Side-chain swaps in an antibody against a bS18 acetyltransferase

The surface covered by this antibody Fv was made mostly of strands, with acidic side chains, exposed hydrophobic patches and basic residues near the bordering loops. It belongs to the [ribosomal protein bS18]-alanine N-acetyltransferase of Vagococcus penaei. All structures and binding outcomes here were computed, and none was measured experimentally.

Target sequence: MRLAVDLFDLSQSAFLASGSPWTESQFTESFANHQLFYILFYDEQSVVQGYICCQWVLDEAELLLIAVHPELRGQSIASRLIQQAREYLMKQKVIQFYLEVRASNQSAQMVYLKNQFQIVGERKNYYHQPKETAIIMATKLQEE

Starting antibody: VH: DVQLQESGPGLVKPSQSLSLTCTVTGYSITYKSSWNWIRQFPGNELEWMGYIDYDGDISYNPSLKSRISITRDTSKNQFFLQLNPVTTEDTATYYCARTFFHGLGFKYWGQGTLVTVSA VL: DIKMTQSPSLMSASPGEKVTMTCSASSSVIAVYWYQQKPRSSPKPWIYLTSNLASGVPARFSGSGSGTSYSLTISSMEAEDAATYYCQQGDDGIYTFGAGTKLEIK

This is the structural model for those sequences.
Amino acid sequence: MRLAVDLFDLSQSAFLASGSPWTESQFTESFANHQLFYILFYDEQSVVQGYICCQWVLDEAELLLIAVHPELRGQSIASRLIQQAREYLMKQKVIQFYLEVRASNQSAQMVYLKNQFQIVGERKNYYHQPKETAIIMATKLQEE
Amino acid sequence: DVQLQESGPGLVKPSQSLSLTCTVTGYSITYKSSWNWIRQFPGNELEWMGYIDYDGDISYNPSLKSRISITRDTSKNQFFLQLNPVTTEDTATYYCARTFFHGLGFKYWGQGTLVTVSA
Amino acid sequence: DIKMTQSPSLMSASPGEKVTMTCSASSSVIAVYWYQQKPRSSPKPWIYLTSNLASGVPARFSGSGSGTSYSLTISSMEAEDAATYYCQQGDDGIYTFGAGTKLEIK
């Protein structure tokens, strides 16, 4: 599927040190998963330059992946994607929106803090290669 | 609605095996979260025993590691506890529970089943 | 393992009184979880992520704290609040519970 290739290529660029967290086939499989949704950012040539992928079930959601092409960083694209995801999830009656992020990834944590996420926990030795603590963040989307 | 229901024998003899089933409805055990066994002793103390995760990964309380096994059958949407061998100190009410998405606390609990270990 | 110590083990309150119970962790945690349990019933999620009320929990309940010190507060006791309350932490992927605070109505 062309979109899966485009997301994989973007992710290779966006996560240069580690590469894409998902393979091309995992992106393809994700489109058949009814619990996942994407919001995409396209440039003027209709090329995907950013995305967010979230999972939701019942009243809970998780941010699985977010990527913005490195050349477009600093233009608030990640924040726009997060706010669009929040709006979608609120319409679905989701209450809590979670994510995990490496403790060392302070740049991403700052973006999440600016977008109403708070640190709510940690899981030691959650990440591998290298082994690292995950910071658990959450934002409450609405009251019950 | 998400529902968890424990089932299995209520009486087990010492030195034998305790086996319990948790049947889950309204949510697939392959969806995000972990699937846990928690027990409550007659003095009301709660003890987390272990889990099997949505992708099949297992974690056990170190105090039970030599005696506990948690498995699942995704086609029946069930997961299982086996504790072997048991002593009278294993007499407790056994709960199955699902965590919140973040994995740090328990959002859904079964009704519990009392297991008495007695000669 | 992080030990959770609850205080008091037993307390009573009259209708309308403010109730506060505490939960102390043996080392720093970021959030705690509270459960309400009535006789012959399973524990029910009551407060999650330290301060969020679970579904159906009356607004008179609140949770607070950080580090090693956490509390559950009932602003005005009602008879239905008589129960045992457990706190819990889940950092490190090993879950531990306090011994509970039994709250009785006078």
């Amino acid at each position: 599927m062309r979109l899966a290739v485009d997301l994989f290529d973007l992710s290779q660029s966006a996560f240069l040190a580690s590469g894409s967290p998902w393979t091309e086939s995992q992106f393809t499989e994700s489109f058949a998963n009814h619990q996942l949704f994407y919001i995409l950012f396209y440039d003027e040539q209709s090329v995907v330059q950013g995305y967010i992928c979230c999972q939701w079930v019942l009243d809970e959601a998780e941010l699985l992946l977010i990527a913005v092409h490195p050349e477009l960083r600093g233009q608030s694209i990640a924040s726009r994607l997060i706010q669009q995801a929040r709006e979608y999830l609120m319409k679905q009656k989701v209450i809590q929106f979670y994510l995990e992020v490496r403790a060392s990834n302070q740049s991403a944590q700052m973006v999440y803090l600016k977008n109403q996420f708070q640190i709510v926990g940690e899981r030691k030795n959650y990440y591998h290669q290298p082994k690292e603590t995950a910071i658990i963040m959450a934002t409450k989307l609405q009251e019950e | 609605d998400v529902q968890l229901q424990e089932s299995g024998p209520g009486l087990v003899k010492p030195s034998q095996s305790l086996s319990l089933t948790c049947t889950v409805t309204g949510y697939s055990i392959t969806y995000k979260s972990s699937w846990n066994w928690i027990r409550q002793f007659p003095g009301n103390e709660l003890e987390w025993m272990g889990y099997i995760d949505y992708d099949g990964d297992i974690s056990y309380n170190p105090s039970l590691k030599s005696r506990i096994s948690i498995t699942r059958d995704t086609s029946k949407n069930q997961f299982f506890l086996q504790l072997n061998p048991v002593t009278t100190e294993d007499t407790a009410t056994y709960y199955c529970a699902r965590t919140f998405f973040h994995g740090l606390g328990f959002k859904y609990w079964g009704q519990g089943t009392l297991v008495t270990v007695s000669a | 393992d992080i030990k959770m110590t609850q205080s008091p083990s037993l307390m009573s309150a009259s209708p309308g009184e403010k109730v506060t119970m505490t939960c102390s962790a043996s080392s720093s945690v970021i959030a705690v979880y509270w459960y309400q349990q009535k006789p012959r019933s399973s524990p029910k999620p009551w407060i999650y992520l330290t301060s969020n009320l679970a579904s159906g929990v009356p607004a008179r309940f609140s949770g607070s704290g950080s580090g090693t010190s956490y509390s559950l507060t009932i602003s005005s006791m009602e008879a239905e609040d008589a129960a045992t309350y457990y706190c819990q932490q889940g950092d490190d992927g090993i879950y531990t519970f306090g011994a509970g605070t039994k709250l009785e109505i006078k």

The prefixes H: and L: mark the antibody's heavy and light chains, each numbered sequentially, and unprefixed residues belong to the target. At the start, H:Lys32, H:Arg98 and H:Lys107 formed salt bridges with the acidic group of Asp59, Glu60, Glu62 and Glu100. H:Phe101 lay across the strands nearby, while L:Ile30 and L:Leu49 met Val120. Each variant was built on the running best and compared with it.

The first variant combined H:p.Leu104Phe in CDR-H3 with L:p.Ala31Val in CDR-L1, and predicted binding improved. The leucine had rested against Arg123, whereas the phenylalanine also reached Gly121 and Ile136. The valine turned a glancing contact with Val120 into a firm one. Both swaps plausibly buried more nonpolar surface, though their shares could not be separated. This became the running best.

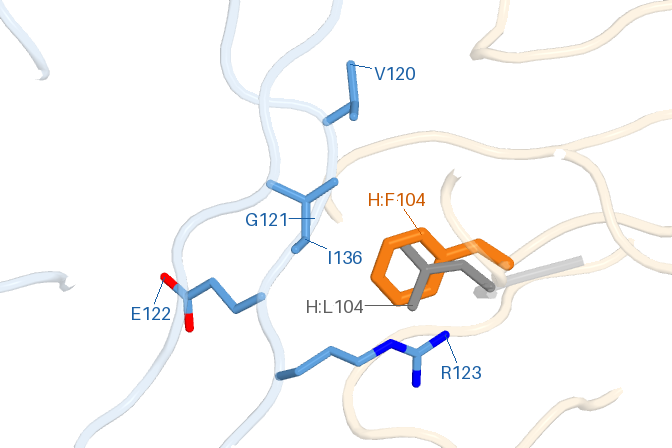
H:p.Leu104Phe beside Val120, Gly121, Arg123 and Ile136, with the old side chain gray, the new one orange and target residues blue. Only one of the repeated predictions is pictured each time, with dashes for its possible hydrogen bonds; the discussion ignores those that don't recur across predictions.

In CDR-L2, L:p.Asn52Gln and L:p.Ser55Ile scored below the running best. The glutamine settled against Lys140 and the isoleucine against Ile95, but the serine's hydrogen bond to Glu144 disappeared, as did that from L:Tyr48 to Gln96. The added packing may not have repaid those polar losses.

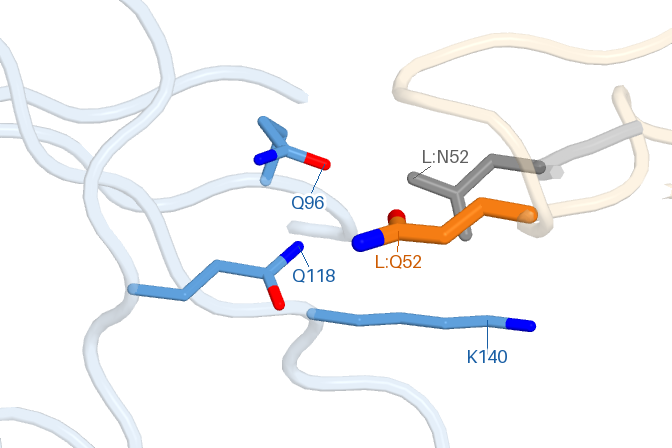
L:p.Asn52Gln near Gln96, Gln118 and Lys140.

With H:p.Phe100Ile and L:p.Ile30Val, the modelled interaction became much weaker. The isoleucine sat closer to Glu60 and Tyr98 than the phenylalanine had, but the shorter valine no longer reached Glu122. H:Phe101 also lost its backbone hydrogen bond to Glu60, and H:Phe104 left Arg123, suggesting that CDR-H3 had shifted.

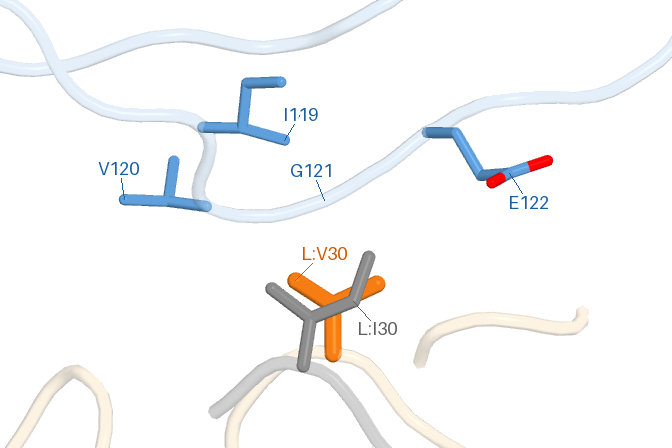
L:p.Ile30Val along Ile119, Val120, Gly121 and Glu122.

H:p.Gly103Gln with L:p.Ile30Pro was predicted to destabilize the complex. The glutamine met Gly121 but gave up the glycine's backbone hydrogen bond to Arg123, and the proline fell short of Glu122. H:Phe101 withdrew from Glu60 and Ala61. Glycine permits backbone shapes that other residues resist, so replacing it may have strained the loop.

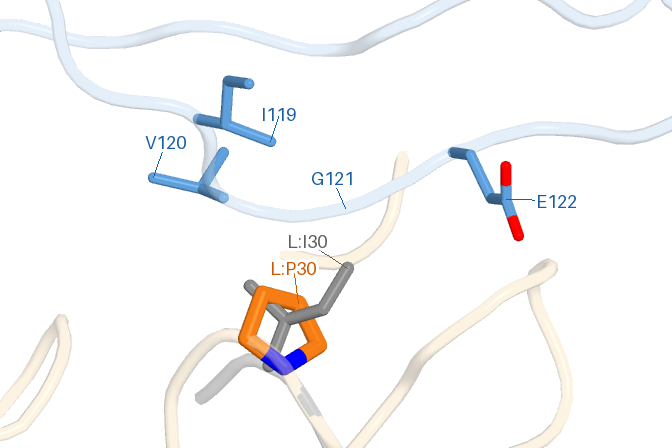
L:p.Ile30Pro beside the target stretch from Ile119 to Glu122.

The pair H:p.Ser33Gly and H:p.Phe100Tyr made the antibody more likely to bind, by the model. Position 33 in CDR-H1 had no lasting target contact before or after, and the tyrosine only grazed Glu60 and Tyr98, like the phenylalanine. The contacts did not explain the gain. Both swaps were carried forward.

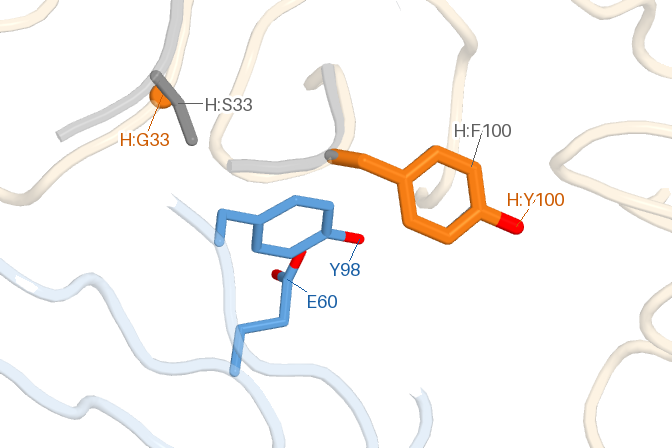
H:p.Phe100Tyr and H:p.Ser33Gly, shown with Glu60 and Tyr98.

L:p.Val31Pro and L:p.Asp92Ile left predicted binding about the same. The proline loosened the contact with Val120, while the isoleucine in CDR-L3 lay against Lys124 as the aspartate had. L:Ile30 gained a backbone hydrogen bond to Glu122 and H:Lys32 lost its salt bridge to Glu100, so gains and losses may have cancelled. Neither swap was kept.

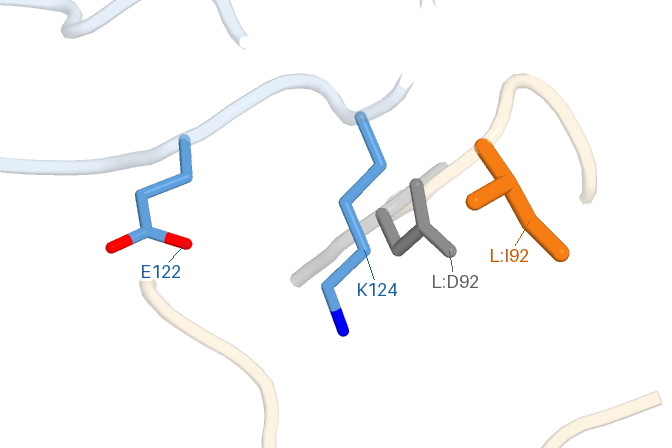
L:p.Asp92Ile next to Glu122 and Lys124.

Predicted binding was reduced by L:p.Ser55Asp with L:p.Asp92Pro. The serine had brushed Glu144, but the aspartate made no steady contact, perhaps because like charges repel. The proline kept only a faint touch on Glu122 and Lys124, where the old side chain had rested firmly against the lysine.

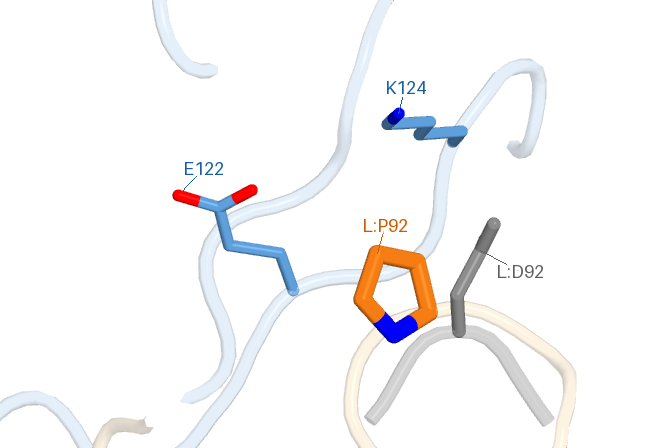
L:p.Asp92Pro with Glu122 and Lys124.

A variant carrying H:p.Tyr100Asn and H:p.Phe104Ile scored far below the running best. The asparagine still skimmed Glu60 and Tyr98, while the isoleucine touched Val120 in place of Gly121, Arg123 and Ile136. New backbone hydrogen bonds elsewhere did not compensate. Removing both aromatic rings probably left CDR-H3 filling this surface less well.

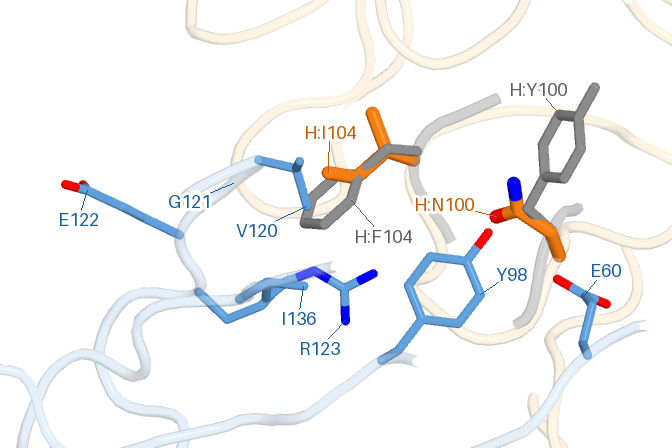
H:p.Phe104Ile and H:p.Tyr100Asn among Glu60, Tyr98, Val120, Gly121, Arg123 and Ile136.

H:p.Gly103Glu and H:p.Phe104Gln greatly weakened the modelled interaction. The glutamate formed a hydrogen bond to Tyr98, but the glutamine retained only Arg123 among the ring's partners. The salt bridge from H:Lys32 to Glu100 also went. Polar side chains seemed a poor exchange for nonpolar cover over Ile136.

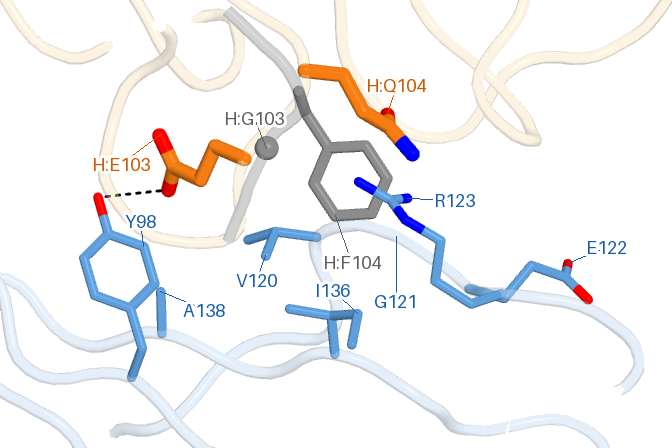
H:p.Phe104Gln and H:p.Gly103Glu near Tyr98, Gly121, Arg123 and Ile136.

After H:p.Tyr100Gln and L:p.Ile30Tyr, the antibody was less likely to bind, by the model. The glutamine drew closer to Tyr98 and hydrogen-bonded to Glu60, and the new tyrosine covered the same stretch as the isoleucine. However, H:Phe101 lost Val57 and its own backbone bond to Glu60, so the new bond may merely have displaced an old one.

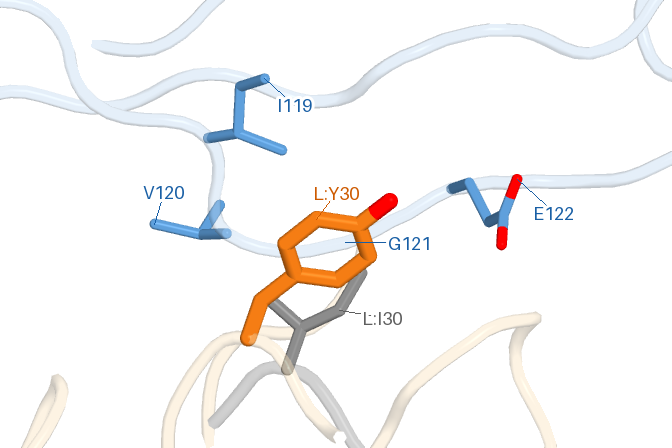
L:p.Ile30Tyr against Ile119, Val120, Gly121 and Glu122.

H:p.Ser34Tyr together with H:p.His102Ala was predicted to stabilize the complex. The tyrosine lightly touched Arg123, which the serine had not reached. The histidine had lain on Tyr98 with its backbone bonded to Arg123, whereas the alanine nestled against that arginine. H:Tyr100 now leaned on Glu60 and hydrogen-bonded to Glu62, while H:Phe101 left Val57 and its bond to Glu60, and H:Lys32 again lost Glu100. The gain may have come from this reseating of CDR-H3. The variant became the running best.

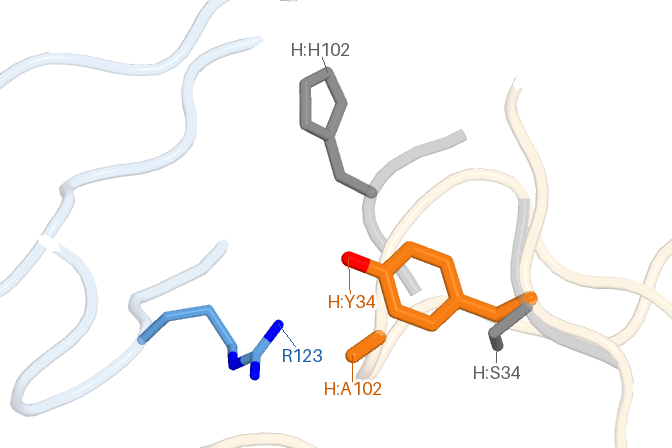
H:p.His102Ala and H:p.Ser34Tyr near Arg123, with the old binder laid onto the new pose.

Introducing H:p.Phe101Lys and L:p.Asp92Tyr sharply reduced predicted binding. The lysine made salt bridges with Glu62 and Glu100 but abandoned the ring's contacts with Tyr98 and Ile136. The tyrosine found no stable partner, losing the aspartate's packing and hydrogen bond at Lys124. Matching charges apparently could not offset these losses.

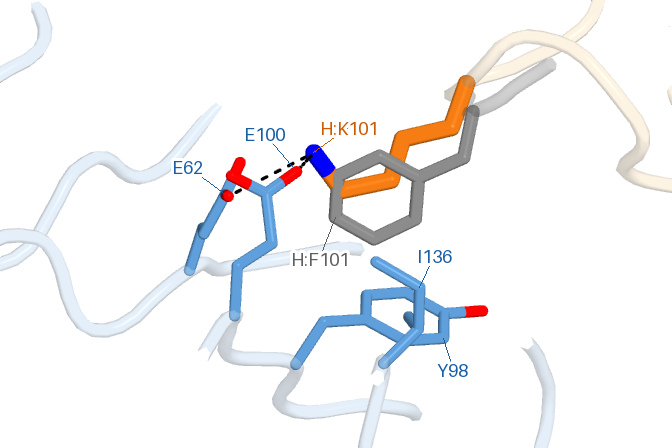
H:p.Phe101Lys among Glu62, Tyr98, Glu100 and Ile136.

L:p.Leu53Phe with L:p.Gly93Phe scored below the running best. Position 53 remained only marginally in touch with Glu144. The ring at 93 pressed against Arg123, which the glycine had just skirted, and H:Ala102 lost its contact there. The larger side chain may have competed with the heavy chain for the arginine.

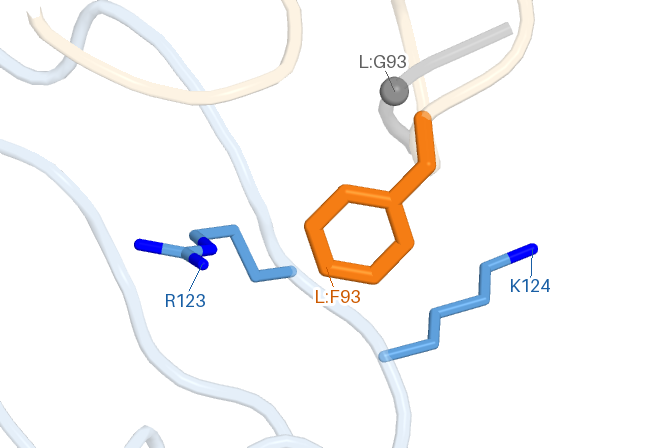
L:p.Gly93Phe beside Arg123 and Lys124.

The swaps L:p.Val31Leu and L:p.Gly93Glu were predicted to destabilize the complex markedly. The leucine met Val120 as the valine had, and the glutamate formed a salt bridge with Arg123. Again H:Ala102 lost the arginine, and L:Asp92 traded its hydrogen bond to the Lys124 backbone for a salt bridge. Disturbing this corner may have been costly, though the contacts hardly explained so large a drop.

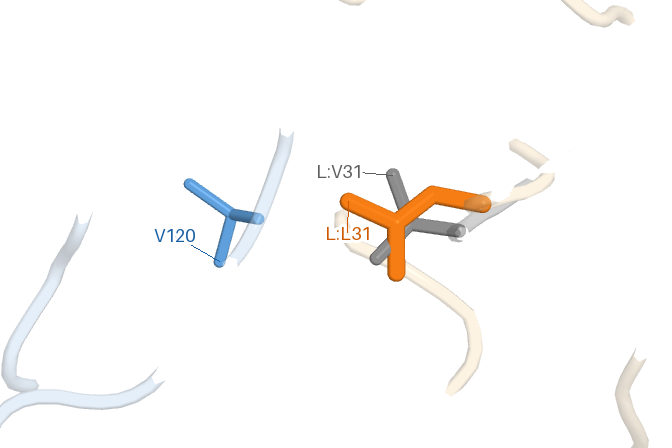
L:p.Val31Leu against Val120.

With H:p.Phe104Gly and L:p.Leu49Trp, predicted binding was essentially unchanged. The glycine surrendered the ring's contacts with Tyr98, Val120 and Ile136. The tryptophan in CDR-L2 kept the leucine's contact with Val120 and spread over Gln96, Tyr98, Gln118, Ala138, Thr139 and Lys140. A light-chain ring thus seemed to compensate for the missing heavy-chain ring. The running best stayed as it was.

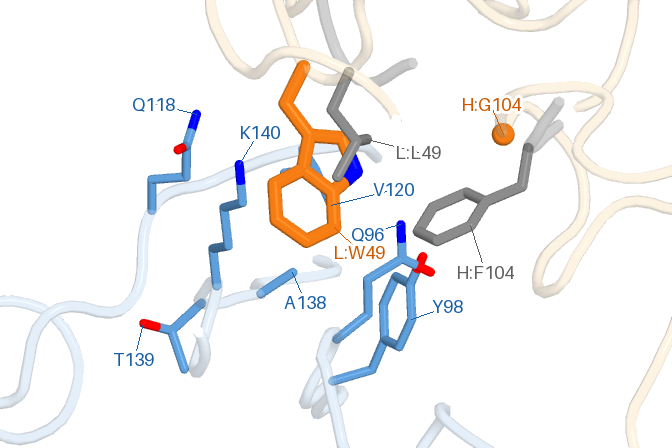
L:p.Leu49Trp and H:p.Phe104Gly with Gln96, Tyr98, Val120, Ala138 and Lys140.

The best design overall carried H:p.Ser33Gly, H:p.Ser34Tyr, H:p.Phe100Tyr, H:p.His102Ala, H:p.Leu104Phe and L:p.Ala31Val. It scored far above the starting antibody, and its interface was predicted with confidence.

Final antibody: VH: DVQLQESGPGLVKPSQSLSLTCTVTGYSITYKGYWNWIRQFPGNELEWMGYIDYDGDISYNPSLKSRISITRDTSKNQFFLQLNPVTTEDTATYYCARTYFAGFGFKYWGQGTLVTVSA VL: DIKMTQSPSLMSASPGEKVTMTCSASSSVIVVYWYQQKPRSSPKPWIYLTSNLASGVPARFSGSGSGTSYSLTISSMEAEDAATYYCQQGDDGIYTFGAGTKLEIK

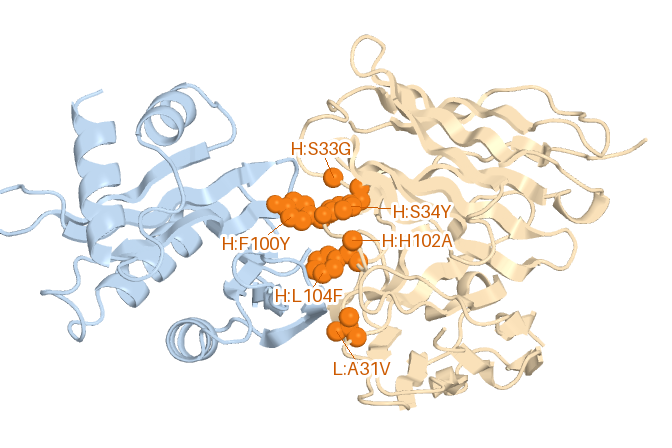
The final complex, with the target pale blue, the binder pale orange and side chains that differ from the start as orange spheres.

Because swaps always came in pairs, the preference at any single position remained an inference. The predictions favored aromatic cover over Tyr98, Val120 and Ile136, supplied by H:Phe101 and H:Phe104, with L:Trp49 a possible substitute for the latter. They favored tyrosine at H:100, bonded to Glu62, and branched hydrophobic residues at L:30 and L:31 beside Val120. Around this core, H:Lys32, H:Arg98 and H:Lys107 paired with the acidic patch, H:Tyr27 covered Val57 and Leu58, and L:Tyr48 and L:Ser55 provided hydrogen bonds to Gln96 and Glu144.

Near Arg123, the predictions favored small residues at H:102, H:103 and L:93, with L:92 staying in contact with Lys124. They disfavored crowding that corner, replacing L:Ile30 or L:Ser55, and trading the CDR-H3 rings for polar or charged side chains, even when the trade created a new hydrogen bond or salt bridge.